Side-chain swaps in a minibinder against Chelativorans phosphoglycerate kinase

The target is phosphoglycerate kinase from Chelativorans.

Target sequence: MKHAQPAPADIAGLTVLVRAVLDCSNKDGLAGLLSGLADCNARVVVMSAIGAPGGEFNPTLSLKRFVSPLAQATGKSVHFVPDCVGAVAEIGVGMAPFGDLVLLENLAFHKGETSGDRTFAIRLSVLGDIYLDATEDMLDDVSASVSVLPSLMPGLAGVPVSRQPQKEV

Starting binder sequence: SLAERREKIKALLERFLERYREFREKHPGYDFREVDRKKERLEDLLKKDLAKASEEEWEELREAFLEMALAIAEALQ

Predicted starting complex, target first:
Amino acid sequence: MKHAQPAPADIAGLTVLVRAVLDCSNKDGLAGLLSGLADCNARVVVMSAIGAPGGEFNPTLSLKRFVSPLAQATGKSVHFVPDCVGAVAEIGVGMAPFGDLVLLENLAFHKGETSGDRTFAIRLSVLGDIYLDATEDMLDDVSASVSVLPSLMPGLAGVPVSRQPQKEV
Amino acid sequence: SLAERREKIKALLERFLERYREFREKHPGYDFREVDRKKERLEDLLKKDLAKASEEEWEELREAFLEMALAIAEALQ
Repeated sequence: MKHAQPAPADIAGLTVLVRAVLDCSNKDGLAGLLSGLADCNARVVVMSAIGAPGGEFNPTLSLKRFVSPLAQATGKSVHFVPDCVGAVAEIGVGMAPFGDLVLLENLAFHKGETSGDRTFAIRLSVLGDIYLDATEDMLDDVSASVSVLPSLMPGLAGVPVSRQPQKEV
Repeated sequence: SLAERREKIKALLERFLERYREFREKHPGYDFREVDRKKERLEDLLKKDLAKASEEEWEELREAFLEMALAIAEALQ
């Protein structure tokens, strides 16, 4: 996969898949990044993995609880989709307005995320047009969404990751 | 086009409903009453011509779908 990325002004009407870390202390930088993408009239799909649920649904690890804080921090509507792949995800993303955020359910509820499974990454890739890794320097991660998905999609050029380089938390 | 995108979504919604009916039949031990209520609303909204639906009608359909999807997730817990 090439490193070349489209310019930010070219994302209007596109769906941007953003791999983010939601369970860290520095959410202001992420909020600025997400709201900036939405201001360009992109549909912004936020993907995250929390905990170690072993590829199974665990209600205590559901990302639904991040809907309110993410909406408050970004000033955008956030639409929760209760899966991250398959028909539920494809319909949920496809129906969301451009300029809004979509928050997918915990990627780790699928074993393919933790195992770095290429088929799982392909299933994520069909949800959007462009990939943005907003996890740089925060995770030593071999997951499908971080290590495989970037090779399957165009990346987004010129959008700064709002966090300074640091070791994992 | 908008009409083409909406027709694709309609086909996905119809497939989603078919898969739910199959799942429901195979798993009689779950309580589907809340899901069935949400499904009924979604099906009613799907009777409209989606290619010509207003933005408000489209949003109502989206909300009905997401409510059903969430109800399924909750019923399986």

All structures and changes in binding described here are computed predictions rather than measurements.

1. The first variant combines Phe16Ala, Arg62Tyr, Phe65Tyr and Ala69Val, and is computed to be strongly unfavorable relative to the starting design. In the starting binder, Phe16 on helix 1 and Phe65 on helix 3 both lie against the target's Val88 and Ile91. Also on helix 3, Arg62 hydrogen-bonds to target His79 and leans on Met95, while Ala69 meets target Pro82. The variant cannot be placed reliably on the target. Lost nonpolar packing, a lost hydrogen bond and crowding are all plausible causes, but no single swap can be blamed.

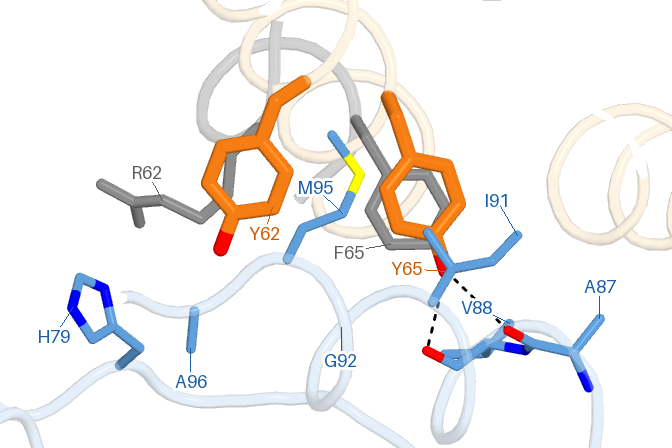
Phe65Tyr and Arg62Tyr, with old side chains in gray, new ones in orange, and target residues including His79, Val88, Ile91 and Met95 in blue. The close-ups each come from a single predicted structure, whose polar contacts are dashed; the discussion ignores those that don't recur across predictions.

2. Leu13Arg, Leu66Gln, Ala69Val and Leu70Tyr, made together in the starting design, are heavily disfavored by the calculation. Beforehand, Leu13 on binder helix 1 rests against target Ile91. On helix 3, Leu66 only grazes the target's Phe80, Val81 and Gly92, while Ala69 and Leu70 meet its Pro82 and Lys64, respectively. No dependable binding geometry emerges afterward, possibly because the swaps bring charge, polarity and bulk to a largely nonpolar surface.

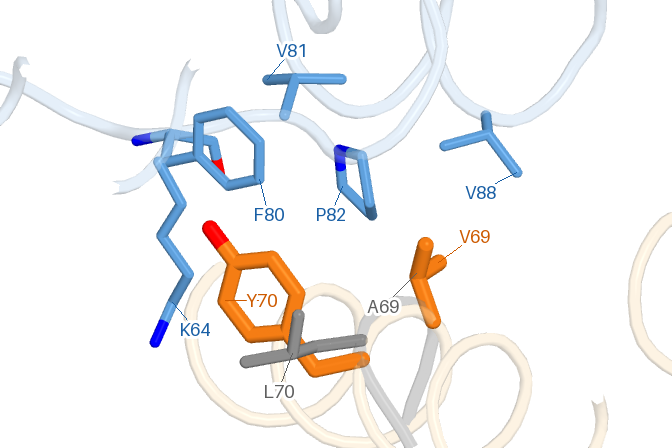
Leu70Tyr and Ala69Val, overlaid on the earlier design's pose, near target Lys64, Phe80, Val81, Pro82 and Val88.

3. A variant with Leu61Ile, Arg62Leu, Leu66Met and Ala69Met, all on helix 3, is far inferior to the starting design by the score. The original Leu61 and Arg62 both touch target Met95, and the variant's position is too uncertain to assign new contacts. Every incoming residue is hydrophobic, so that property alone is insufficient. Leucine cannot reproduce the arginine's hydrogen bond to target His79, and methionine may be too large to replace the alanine beside target Pro82, although neither effect is isolated.

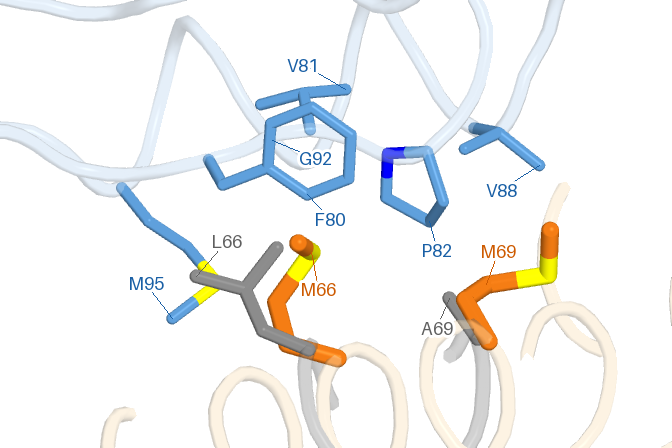
Ala69Met and Leu66Met among target residues including Val81, Pro82, Val88 and Met95.

4. The single swap Ile9Pro is computed to be highly unfavorable, and the starting design is kept. Ile9, on binder helix 1, sits against the target's Gly94 and Met95, which the proline scarcely reaches. Other contacts shift too: binder Phe16 loses target Val88, binder Leu70 moves from target Lys64 to Pro82, and binder Leu13 gains target Met95. Proline lacks the backbone amide hydrogen that a helix uses, so it may distort helix 1 as well as remove packing.

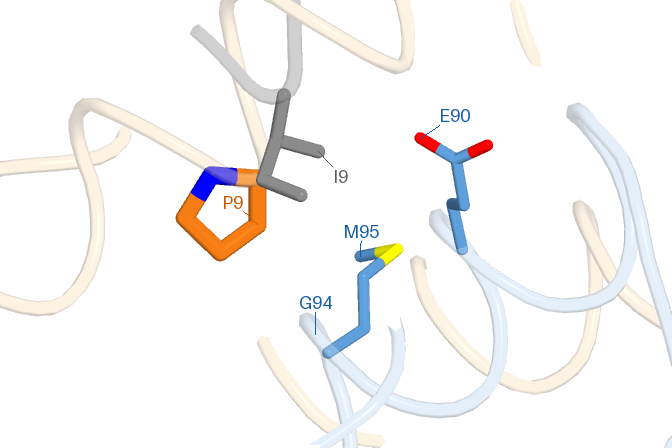
Ile9Pro beside target Glu90, Gly94 and Met95.

5. The calculation favors Leu12Gln over the starting design, making this variant the best design so far. The glutamine, on helix 1, keeps the leucine's contact with target Ile91, and binder Leu70 adds one with target Pro82. Glutamine may suit the edge of a nonpolar patch, where its methylene groups can pack while its amide stays in water. The gain could also come from the adjustment around Leu70.

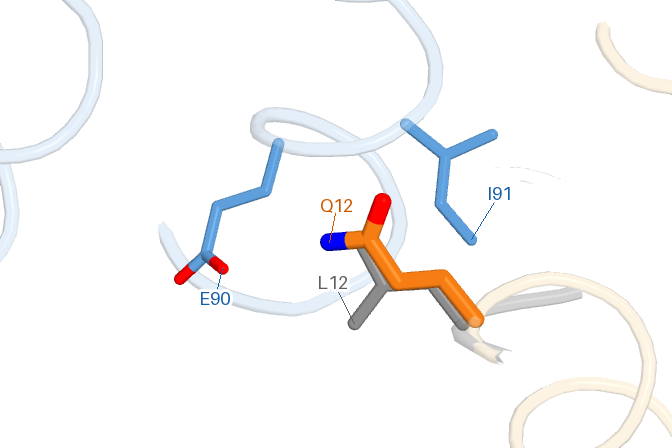
Leu12Gln beside target Glu90 and Ile91.

6. Phe23Tyr, added to the Leu12Gln design, leaves the score essentially unchanged and is not retained. Neither ring makes a consistent contact with the target from this helix 1 position, so the added hydroxyl probably has nothing to engage across the interface.

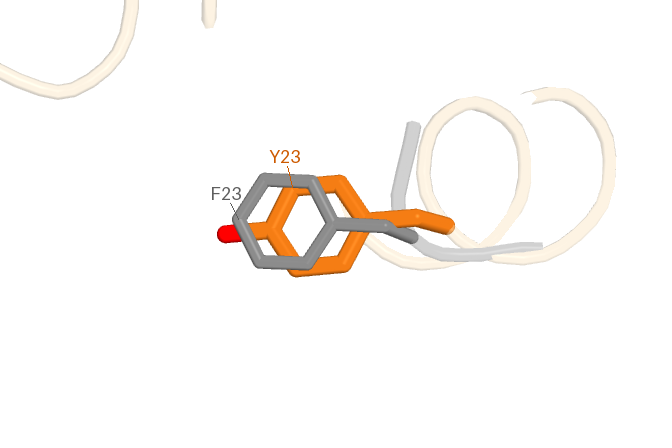
Phe23Tyr, with no target residue near enough to be drawn.

7. Leu70Thr is computed to be about neutral, and leucine stays. On helix 3, the leucine reaches the target's Lys64 and Pro82, whereas the shorter threonine only brushes Pro82. That this packing can be given up so cheaply suggests it contributes little to predicted binding.

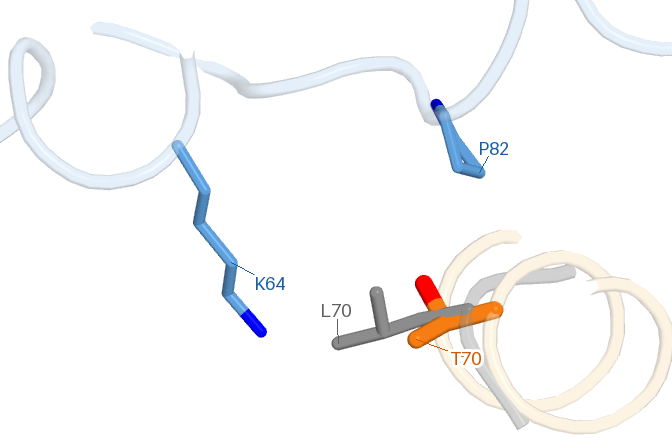
Leu70Thr beside target Lys64 and Pro82.

8. With Ala69Lys, the binder is far inferior by the score to the best design so far. The alanine's methyl group, on helix 3, fits against the target's Pro82 and Val88, but the lysine variant has no reliable placement. A long, charged side chain probably finds neither room nor enough water where the two proteins approach so closely. The earlier variants carrying valine or methionine here are consistent with a size limit, though they include other swaps.

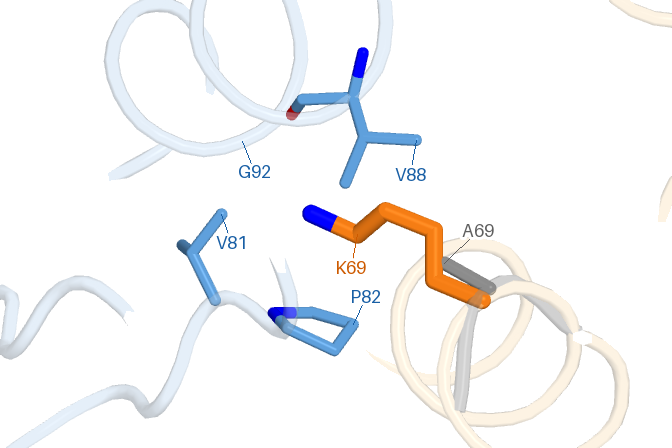
Ala69Lys, overlaid on the earlier design's pose, with target Val81, Pro82, Val88 and Gly92.

9. Phe16Tyr is disfavored by the calculation and is dropped. In the best design so far, this helix 1 phenylalanine lies against target Ile91, while the tyrosine lies against target Val88 instead. The hydroxyl may be awkward to accommodate beside these aliphatic residues, moving the ring away from a more useful contact.

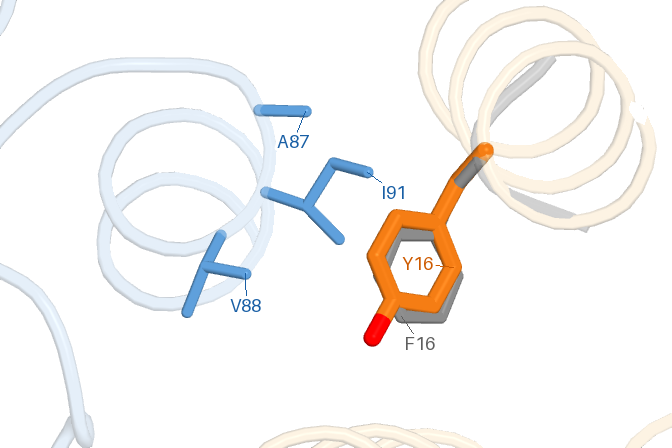
Phe16Tyr beside target Ala87, Val88 and Ile91.

10. Leu13Lys is computed to be very unfavorable against the Leu12Gln design. The leucine gives helix 1 a hydrophobic contact with target Ile91, and with lysine the arrangement of the complex becomes uncertain. The likely cost is burial of a charge against a nonpolar side chain, which suggests that Leu13Arg may also contribute to the outcome of variant 2.

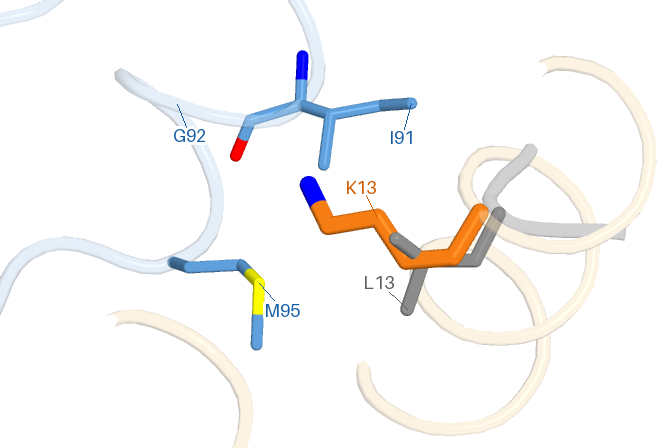
Leu13Lys, overlaid on the earlier design's pose, with target Ile91, Gly92 and Met95.

11. Glu63Asp is superior by the score and joins Leu12Gln in the best design so far. The swap shortens a helix 3 side chain by one methylene group while preserving its negative charge. Neither residue maintains contact with the target, so the contacts do not explain the improvement.

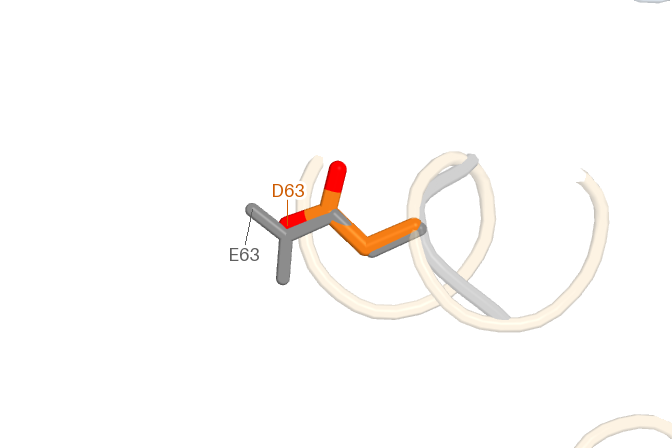
Glu63Asp, with no target residue within drawing range.

12. Together, Leu17Ile, Asp44Glu, Trp58Phe and Glu59Ala are computed to be favorable, and all four are carried forward. Only position 58, on helix 3, consistently touches the target, with phenylalanine meeting target Met95 as tryptophan does. Positions 17, 44 and 59, on helices 1, 2 and 3 respectively, have no lasting contact before or after. Binder Leu13 now also reaches target Met95. Repacking around that methionine may help, but the same contact appears with Ile9Pro, and the gain cannot be assigned to any one swap.

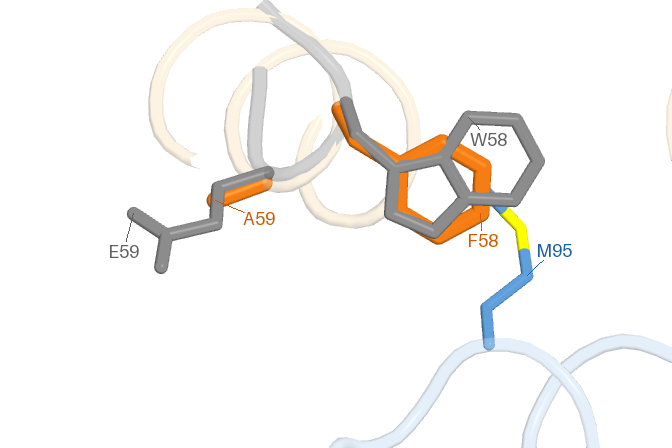
Trp58Phe and Glu59Ala, shown with target Met95.

13. Leu70Ile is roughly level with the new best design so far by the score and is not adopted. This helix 3 residue keeps its contact with target Pro82 and exchanges Lys64 for Phe80. Binder Glu74 forms a salt bridge with target Lys64, but binder Phe16 and Ala69 lose the target's Ile91 and Val88, respectively. The gains and losses may cancel, and, as with threonine, the position appears tolerant.

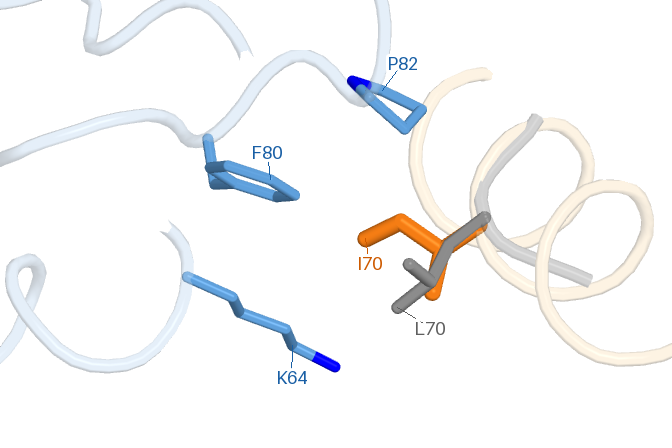
Leu70Ile beside target Lys64, Phe80 and Pro82.

14. The calculation strongly disfavors Leu13Tyr, so leucine is kept. From helix 1 it now spans the target's Ile91 and Met95, whereas the tyrosine variant yields no trustworthy binding mode. Because tyrosine is uncharged, charge alone cannot account for the results at this position. Arginine, lysine and tyrosine are all longer and more polar than leucine, which points to a snug, nonpolar site.

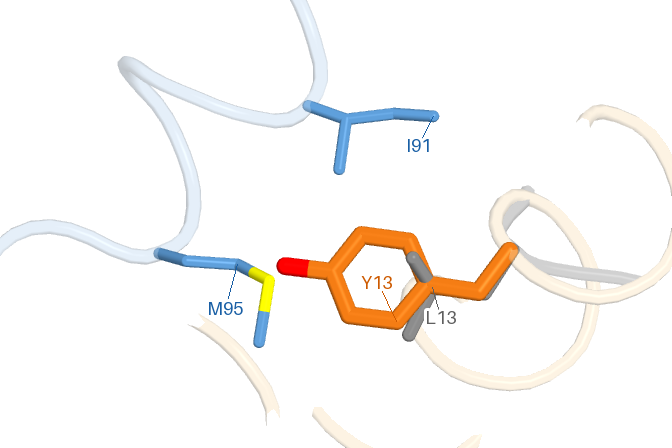
Leu13Tyr, overlaid on the earlier design's pose, with target Ile91 and Met95.

15. The combination of Ile9Val, Phe16Met, Arg62Lys and Phe65Tyr is inferior by a wide margin in the score and is discarded. In the best design so far, binder Ile9 touches target Met95, binder Arg62 lies along target His79 and Met95, and both phenylalanines cover target Val88 and Ile91. The variant's contacts cannot be established with confidence. Each swap is fairly conservative, but small changes of shape across helices 1 and 3 may add up. Phe65Tyr also occurs in variant 1, making its hydroxyl a suspect, though an unproven one.

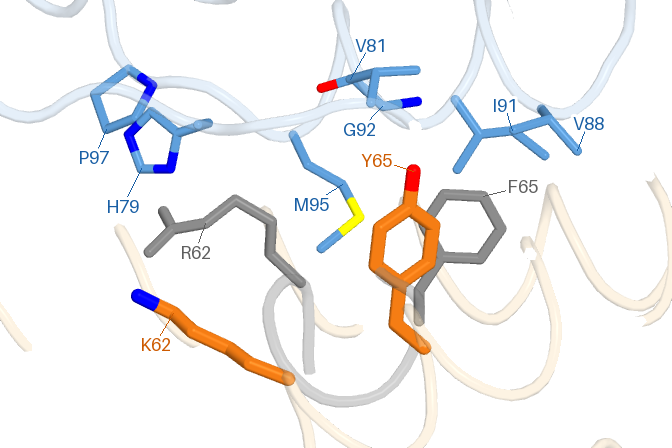
Phe65Tyr and Arg62Lys among target residues including His79, Val88, Ile91 and Met95.

16. Leu61Ser makes no appreciable difference to the calculation and is not carried forward. The helix 3 leucine rests on target Met95, which the small, polar serine hardly reaches. This contact seems dispensable, perhaps because other binder residues also surround the methionine.

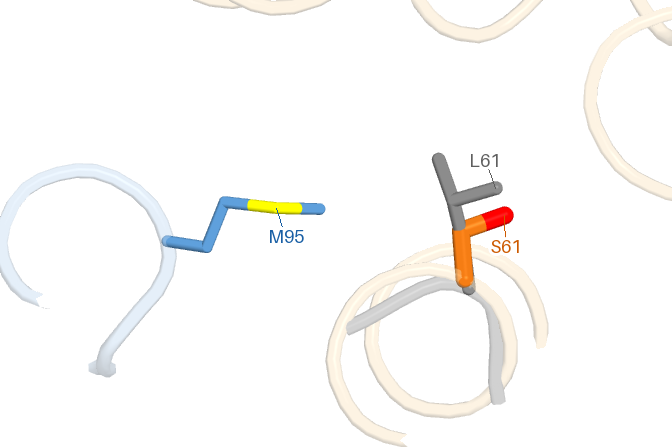
Leu61Ser beside target Met95.

The best design overall is variant 12, which carries Leu12Gln, Leu17Ile, Asp44Glu, Trp58Phe, Glu59Ala and Glu63Asp. It is far superior to the starting design by the score, and its interface is predicted with confidence.

Final binder sequence: SLAERREKIKAQLERFIERYREFREKHPGYDFREVDRKKERLEELLKKDLAKASEEEFAELRDAFLEMALAIAEALQ

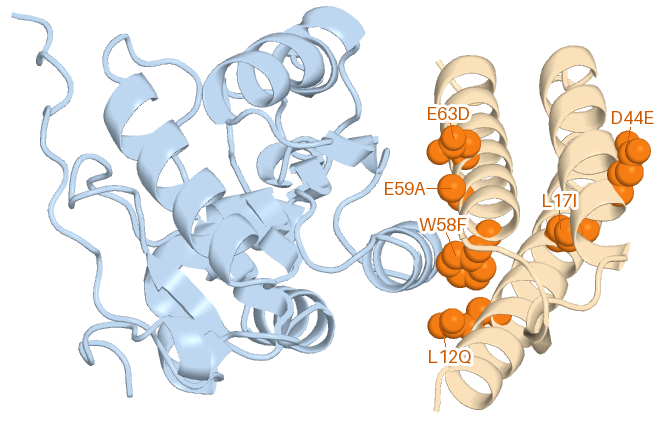
The whole final complex, with the target in pale blue, the binder in pale orange and side chains that differ from the start as orange spheres.

The predictions favor a binder whose helices 1 and 3 fit closely around the target's helical Val88, Ile91 and Met95 and the nearby loop residue Pro82. Single swaps give the clearest guidance on the binder's side: a helix-compatible residue such as isoleucine at 9, an aliphatic leucine at 13, phenylalanine rather than tyrosine at 16, and a small alanine at 69. Binder Phe65, against target Val88 and Ile91, and Arg62, against target His79 and Met95, also seem worth preserving, although they are changed only in combinations.

Other binder positions allow more freedom. Glutamine is favored over leucine at 12, either phenylalanine or tryptophan reaches target Met95 from 58, position 61 accepts serine, and position 70 accepts threonine or isoleucine. Aspartate is favored at 63 for no reason evident in the contacts. The predictions argue against proline at 9, long charged side chains at 13 or 69, tyrosine at 13 or 16, and replacing several central contact residues at once, even with chemically similar ones.